Client: This site mixes exposed hydrocarbon with charged side chains, so a binder has to cover greasy surface without leaving buried charges unpaired. The target is a polymerase beta nucleotidyltransferase domain-containing protein from Alphaproteobacteria, and the binder is a nanobody.

Target: MAAGSSADLALQDVLDRLVSFYRPEAVYLFGSRARCDGHADSDYDLLVVVPDETPAERLSLIAAYRTVRPAHVAADVFPCRRSVFDRRKGEVGTLPFAAWTEGRRIYGQ

Starting binder: QLQLVESGGGLVQAGGSLRLSCTASGSSNEMGWFRQGPGKEREFVAVINTGDGSTYYVDSVKGRFTISRDNAKNTLYLQMNSLKSEDTAVYYCAAYRYTYYDTRLYWGKGTRVTVSS

Folding the sequences together gives this model.
């Protein structure tokens, strides 16, 4: 991820909000922004790897969208339990597979 | 496997209304609508929690679109009022499961909405 652009600052704001809310183990950026073939108005696709003990209500897409809305950035956020991520990252056609094979880890392990 | 079948798309004049439907073959934690306009990437439109009925909308559709659900029929609706040309898109029904054992996003095949001037 290139430093110093307004897109980089926007992504960092989103990431800071996700880290604060989820305390994630990892965050992956995937989709066109990860492949560097996106344009300025492309959405960020983010897979947020959360601890298995994360309460189910935090895995809600509503919770995810409310968390990142104040950044005013078009972002699709998909929270995923660590055990589910580890199991599905080898399964073609899943979001963890896309994040693992095409994406970049932008936070954690 | 969860199957999603959309209907209700069509051609409508600006200022008009359409109601989209999506029937799911089983349960999910949340259901929602995404859309993809010509030459654009898919974007979020609206989502509803199937348990408590809470909703969230992208700002561009607030006040014009209403998401709702018939829990007994596993059927999701999107009432679209005051349609604008920028609402022209393929609308995809989505269903999201987030259990201890699985996190999965399911998609329908989409239904086309065209808003003419």
């Amino acid at each position: 991820m290139a430093a110093g652009s307004s897109a980089d600052l926007a992504l960092q704001d989103v990431l800071d909000r996700l880290v604060s809310f989820y305390r994630p183990e990892a965050v992956y950026l995937f989709g066109s922004r990860a492949r560097c073939d996106g344009h300025a108005d492309s959405d960020y696709d983010l897979l947020v790897v959360v601890p298995d003990e994360t309460p189910a209500e935090r895995l809600s897409l509503i919770a995810a969208y409310r968390t990142v809305r104040p950044a005013h950035v078009a972002a699709d956020v998909f929270p995923c339990r660590r055990s589910v991520f580890d199991r599905r990252k080898g399964e073609v056609g899943t979001l963890p597979f896309a994040a693992w094979t095409e994406g970049r880890r932008i936070y954690g392990q | 496997q969860l199957q999603l079948v959309e209907s209700g798309g069509g051609l409508v004049q600006a200022g008009g209304s359409l109601r989209l439907s999506c029937t799911a073959s089983g349960s999910s934690n949340e259901m929602g609508w995404f859309r993809q306009g010509p030459g654009k990437e898919r974007e979020f439109v609206a989502v509803i929690n199937t348990g408590d009925g809470s909703t969230y909308y992208v700002d561009s559709v607030k006040g014009r679109f209403t998401i709702s659900r018939d829990n007994a029929k596993n059927t999701l609706y999107l009432q679209m009022n005051s349609l604008k040309s920028e609402d022209t898109a393929v609308y995809y029904c989505a269903a999201y499961r987030y259990t201890y054992y699985d996190t999965r996003l399911y998609w329908g095949k989409g239904t086309r909405v065209t808003v003419s001037s």

Consultant: Every structure and binding verdict here comes from computation, not experiment. Numbering runs sequentially along each chain, without an antibody scheme.

Client: The first round is Y98W. Binder Y98 rests against target A56, L59 and S60. How does the edit affect recognition?

Consultant: Predicted recognition suffers, so the start remains our baseline. Tryptophan keeps those neighbours and hydrogen-bonds to the A56 backbone, but binder T103 loses target C80. The larger ring may displace the loop.

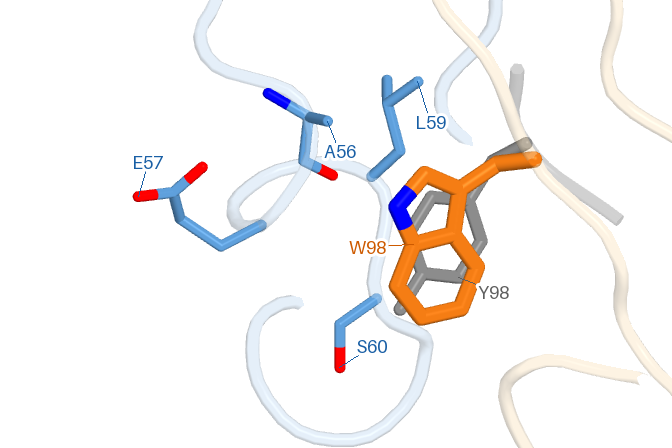
Y98W beside target A56, L59 and S60, with the old side chain gray, the new one orange and target residues blue. In every panel, a dashed line is a polar contact in that particular model; a bond that most other predictions lack is treated as absent in the text.

Client: Binder T103 touches target C80. Is the T103Q version better than the baseline?

Consultant: No, they are predicted to be on par, so threonine stays. Glutamine keeps C80, reaches target L59 and bonds to the P79 and R81 backbones. Losses elsewhere, including binder R42's salt bridge to target D76, may offset that.

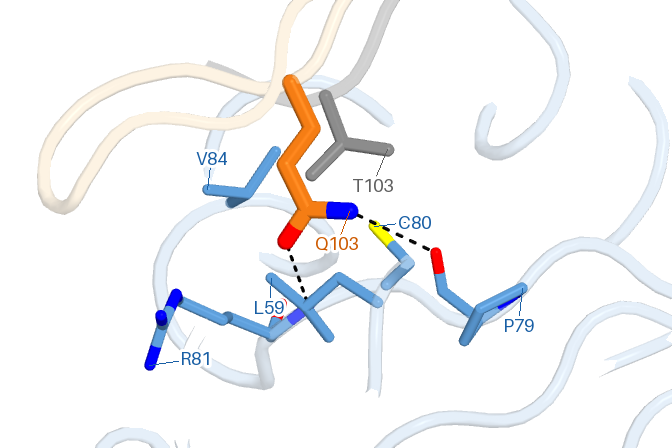
T103Q with target L59, P79, C80 and R81.

Client: Binder Y96 lies against target L61 and hydrogen-bonds to the P79 backbone. True or false: Y96E weakens binding.

Consultant: True, predicted binding is far weaker, and no reliable bound arrangement emerges. Replacing a ring with a charge probably suits this greasy spot poorly.

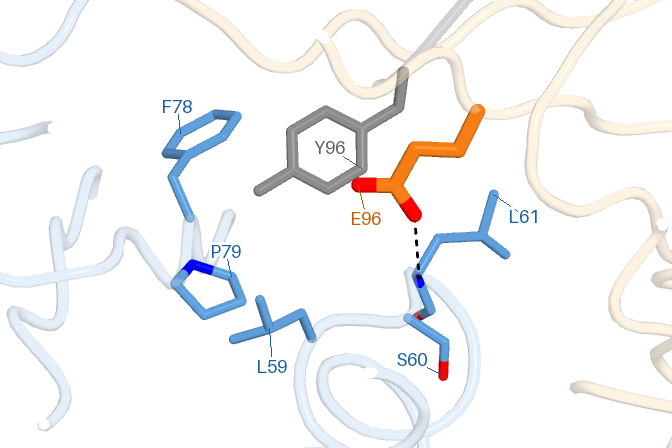
Y96E with target L61, F78 and P79.

Client: Binder N49 only grazes target I62. Would N49Y raise or lower binding?

Consultant: It is expected to lower it sharply. The binder's placement becomes uncertain; perhaps there is no room for a ring.

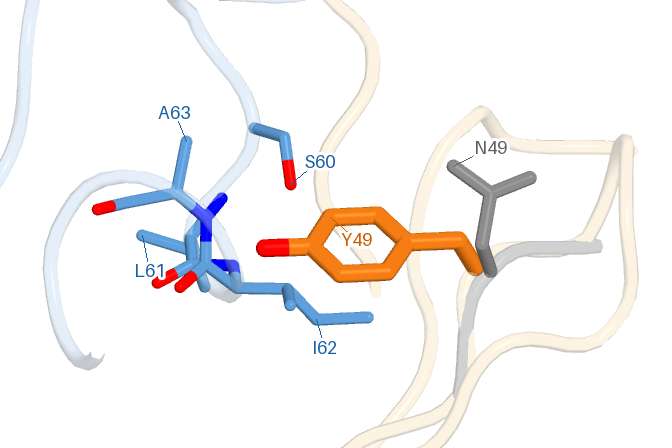
N49Y laid onto the earlier pose, near target I62.

Client: What does Y98F do to recognition, given the tyrosine's contacts with target A56, L59 and S60?

Consultant: Predicted recognition is essentially the same, and the baseline stands. Phenylalanine holds L59 and S60 without A56, suggesting the hydroxyl is dispensable.

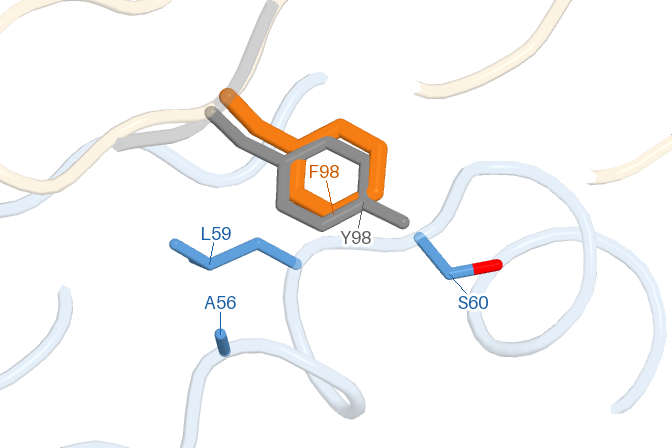
Y98F with target A56, L59 and S60.

Client: Binder S54 just brushes target I62. Is the S54D version a better binder?

Consultant: Yes, it is predicted to be better, and it becomes the baseline. Aspartate settles against I62 and forms a salt bridge with target R66. Pairing that positive charge probably explains the gain.

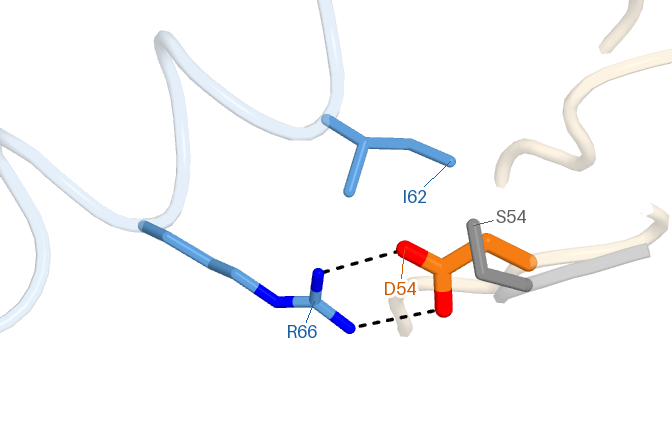
S54D with target I62 and R66.

Client: In this baseline, binder Y98 touches target L59 and S60. True or false: Y98H weakens binding.

Consultant: True, in the prediction. Histidine keeps both contacts, but binder E30 loses its hydrogen bond to S60. A smaller, more polar ring may also cover the leucine less well.

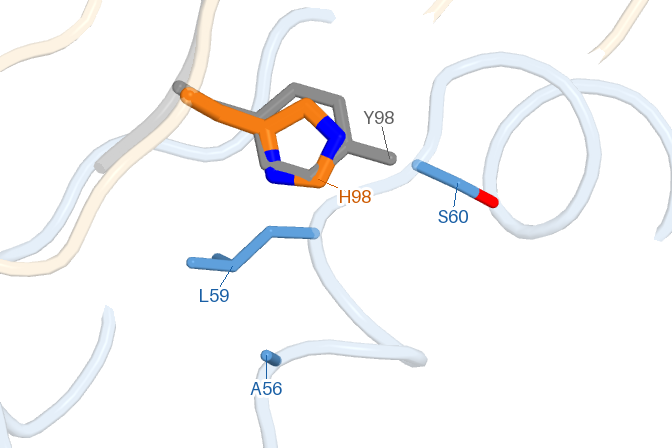
Y98H with target A56, L59 and S60.

Client: Would T103N, at the threonine touching target C80, raise or lower binding?

Consultant: Neither, by prediction, so it is not carried forward. Asparagine keeps C80 and bonds to the target's P79 backbone, which may only repay the cost of shedding water.

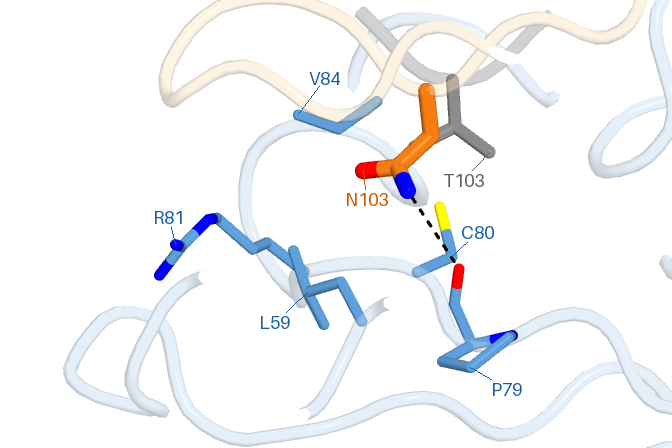
T103N with target P79 and C80.

Client: Binder R104 sits near the like charge of target R88. How does R104K affect recognition?

Consultant: Modelled recognition hardly changes, and arginine stays. Lysine is also positive and also near R88, so any repulsion presumably persists.

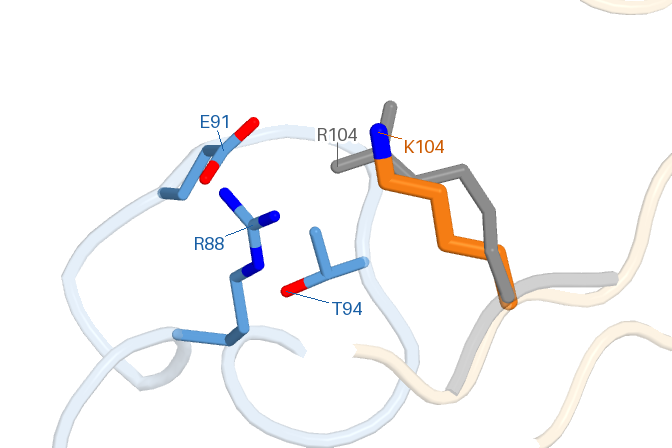
R104K with target R88 and E91.

Client: This round, Y98G removes the side chain lying on target L59 and S60. Is that a better binder?

Consultant: No, it is predicted to be far poorer, with no dependable docking. Glycine offers no packing surface and may loosen the loop.

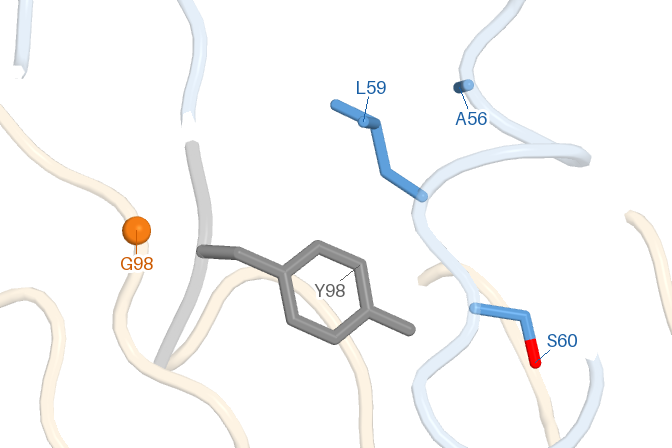
Y98G with target A56, L59 and S60.

Client: True or false: Y98R, at the same contact with target L59 and S60, weakens binding.

Consultant: True, the computed loss is large. The complex is too uncertain to assign contacts, but a flexible, charged chain seems a poor substitute for a flat ring.

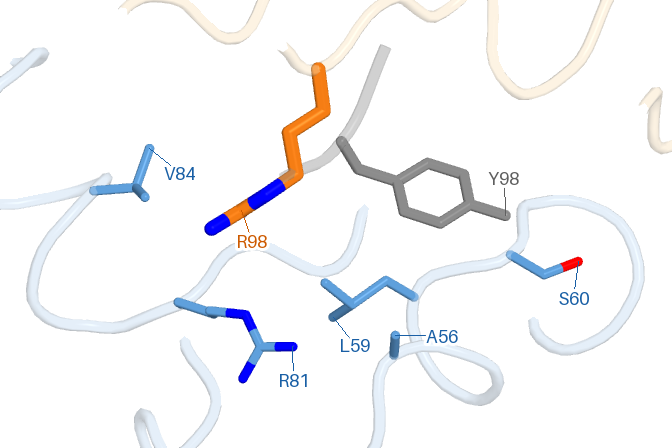
Y98R laid onto the earlier pose, near target L59, S60 and R81.

Client: Would Y98L raise or lower binding, replacing that ring on target L59 and S60?

Consultant: The predictions have it falling steeply. Leucine touches only L59, and a new hydrogen bond from binder Y56 to target R69 does not compensate. Hydrophobicity alone appears insufficient.

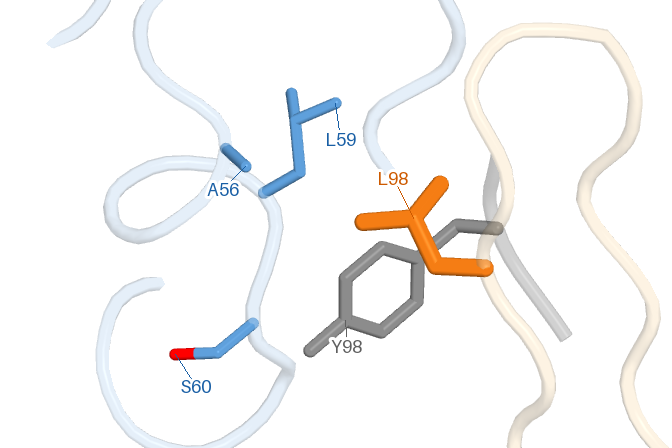
Y98L with target A56, L59 and S60.

Client: Binder D102 forms a salt bridge with target R88. What does D102Q do to recognition?

Consultant: Predicted recognition suffers badly, leaving no trustworthy pose. Neutral glutamine cannot form that bridge, so the charge probably matters, though its extra length could contribute.

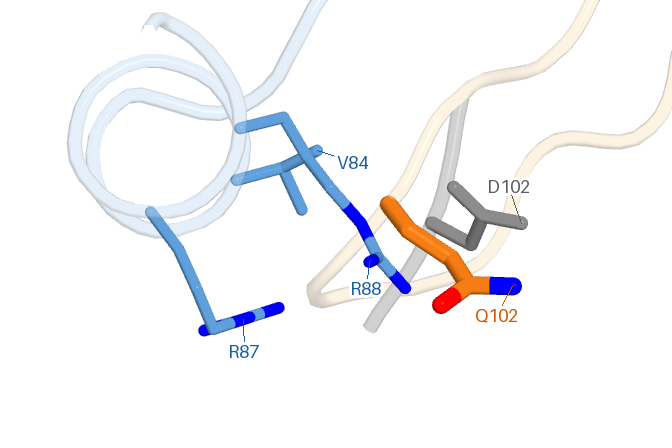
D102Q laid onto the earlier pose, near target R87 and R88.

Client: Binder Y101 hydrogen-bonds through its backbone to target R87. Is the Y101R version better?

Consultant: No, they are modelled as level, and tyrosine stays. The backbone now bonds to both R87 and R88 on the target. A main-chain contact plausibly tolerates a different side chain.

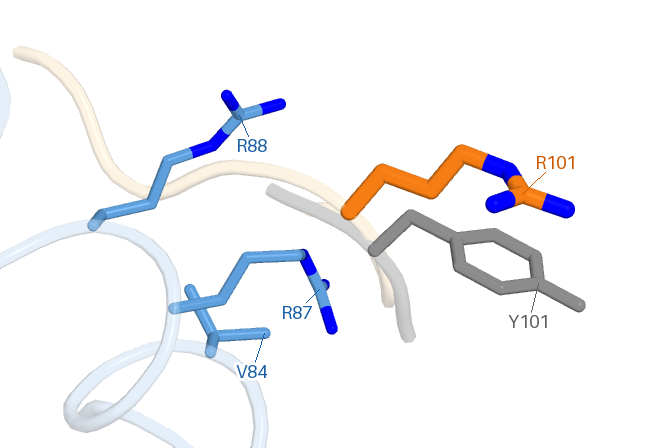
Y101R with target R87 and R88.

Client: True or false: Y98S, replacing the ring against target L59 and S60, weakens binding.

Consultant: True, it is expected to be much weaker, and the binder cannot be placed with confidence. A small hydroxyl-bearing side chain apparently cannot replace the ring.

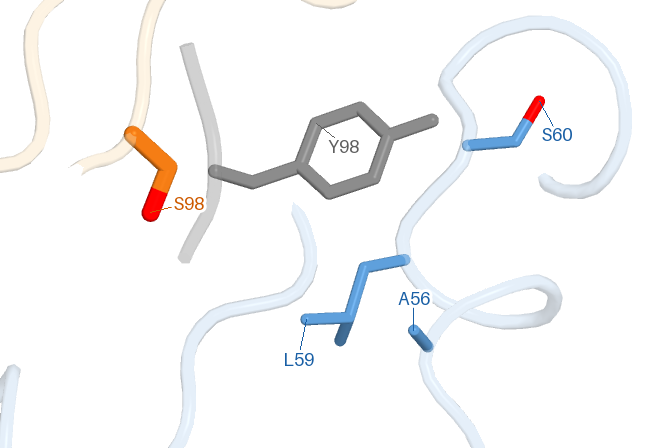
Y98S laid onto the earlier pose, near target L59 and S60.

Client: Binder Y96 still contacts target L61 and the P79 backbone. Would Y96W raise or lower binding?

Consultant: It is predicted to raise it greatly, and joins S54D in the baseline. Tryptophan spreads over target L61, F78 and P79, and its hydrogen bond goes to the L59 backbone instead. Broader nonpolar cover with a polar anchor probably outweighs binder E30's lost packing against L61.

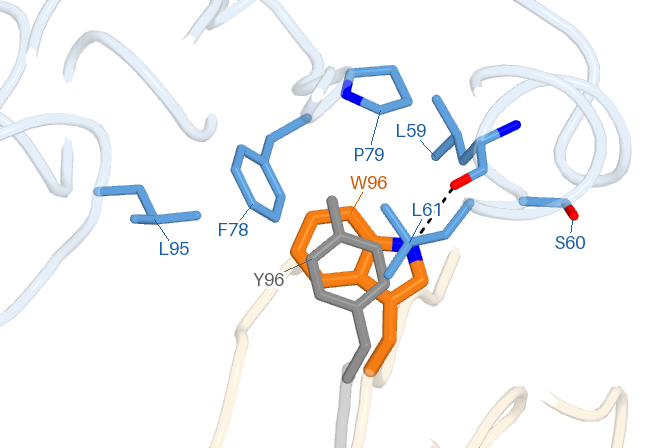
Y96W with target L59, L61, F78 and P79.

Client: Binder N49 still scarcely meets target I62. How does N49W affect recognition?

Consultant: Computed recognition suffers greatly, so asparagine stays. Tryptophan also only skims I62, while binder E30 loses its contact with I62 and binder E41 its hydrogen bond to target S42. As with tyrosine, bulk here may disturb the fit.

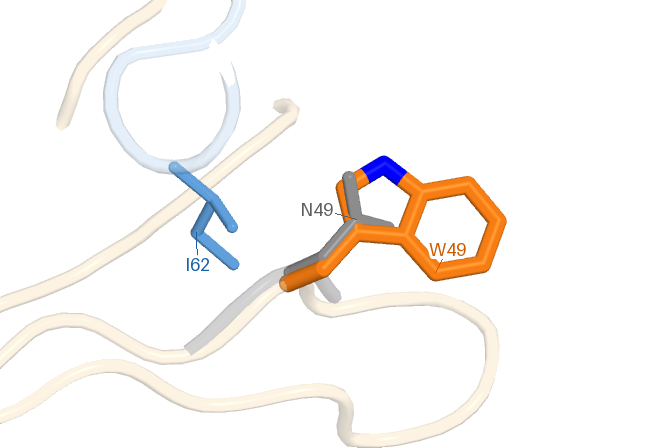
N49W with target I62.

Client: Which design is best overall?

Consultant: The one carrying S54D and Y96W. It is predicted to bind far better than the start, with a confidently modelled interface.

Final binder: QLQLVESGGGLVQAGGSLRLSCTASGSSNEMGWFRQGPGKEREFVAVINTGDGDTYYVDSVKGRFTISRDNAKNTLYLQMNSLKSEDTAVYYCAAWRYTYYDTRLYWGKGTRVTVSS

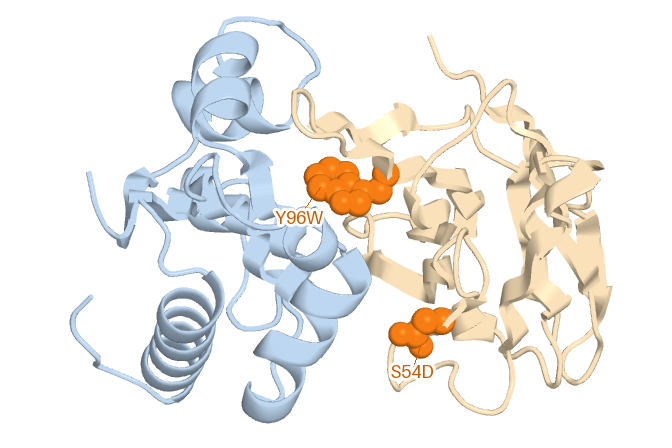
The final complex, with the target pale blue, the binder pale orange and the changed side chains, D54 and W96, as orange spheres.

Client: What does this target want from a binder?

Consultant: The predictions favor fitted aromatic rings on its nonpolar surface and acids facing its arginines. Binder position 96 does best with tryptophan, covering target L61, F78 and P79. Binder position 98 prefers tyrosine or phenylalanine against target L59 and S60; tryptophan and histidine do worse, and every nonaromatic replacement tried does far worse.

Binder D54 pairs with target R66, and binder D102 with target R87 and R88. Binder F44, V47 and Y56 cover the target's I62 and Y65 patch, while binder E30 bonds to target S60 and binder D59 to target R69, though no round tests these.

The edits tried at binder 101, 103 and 104 change little, even when they add hydrogen bonds. The predictions argue against bulky rings at binder 49, glutamate at 96, losing the six-membered ring's fit at 98, and trading the acid at 102 for glutamine.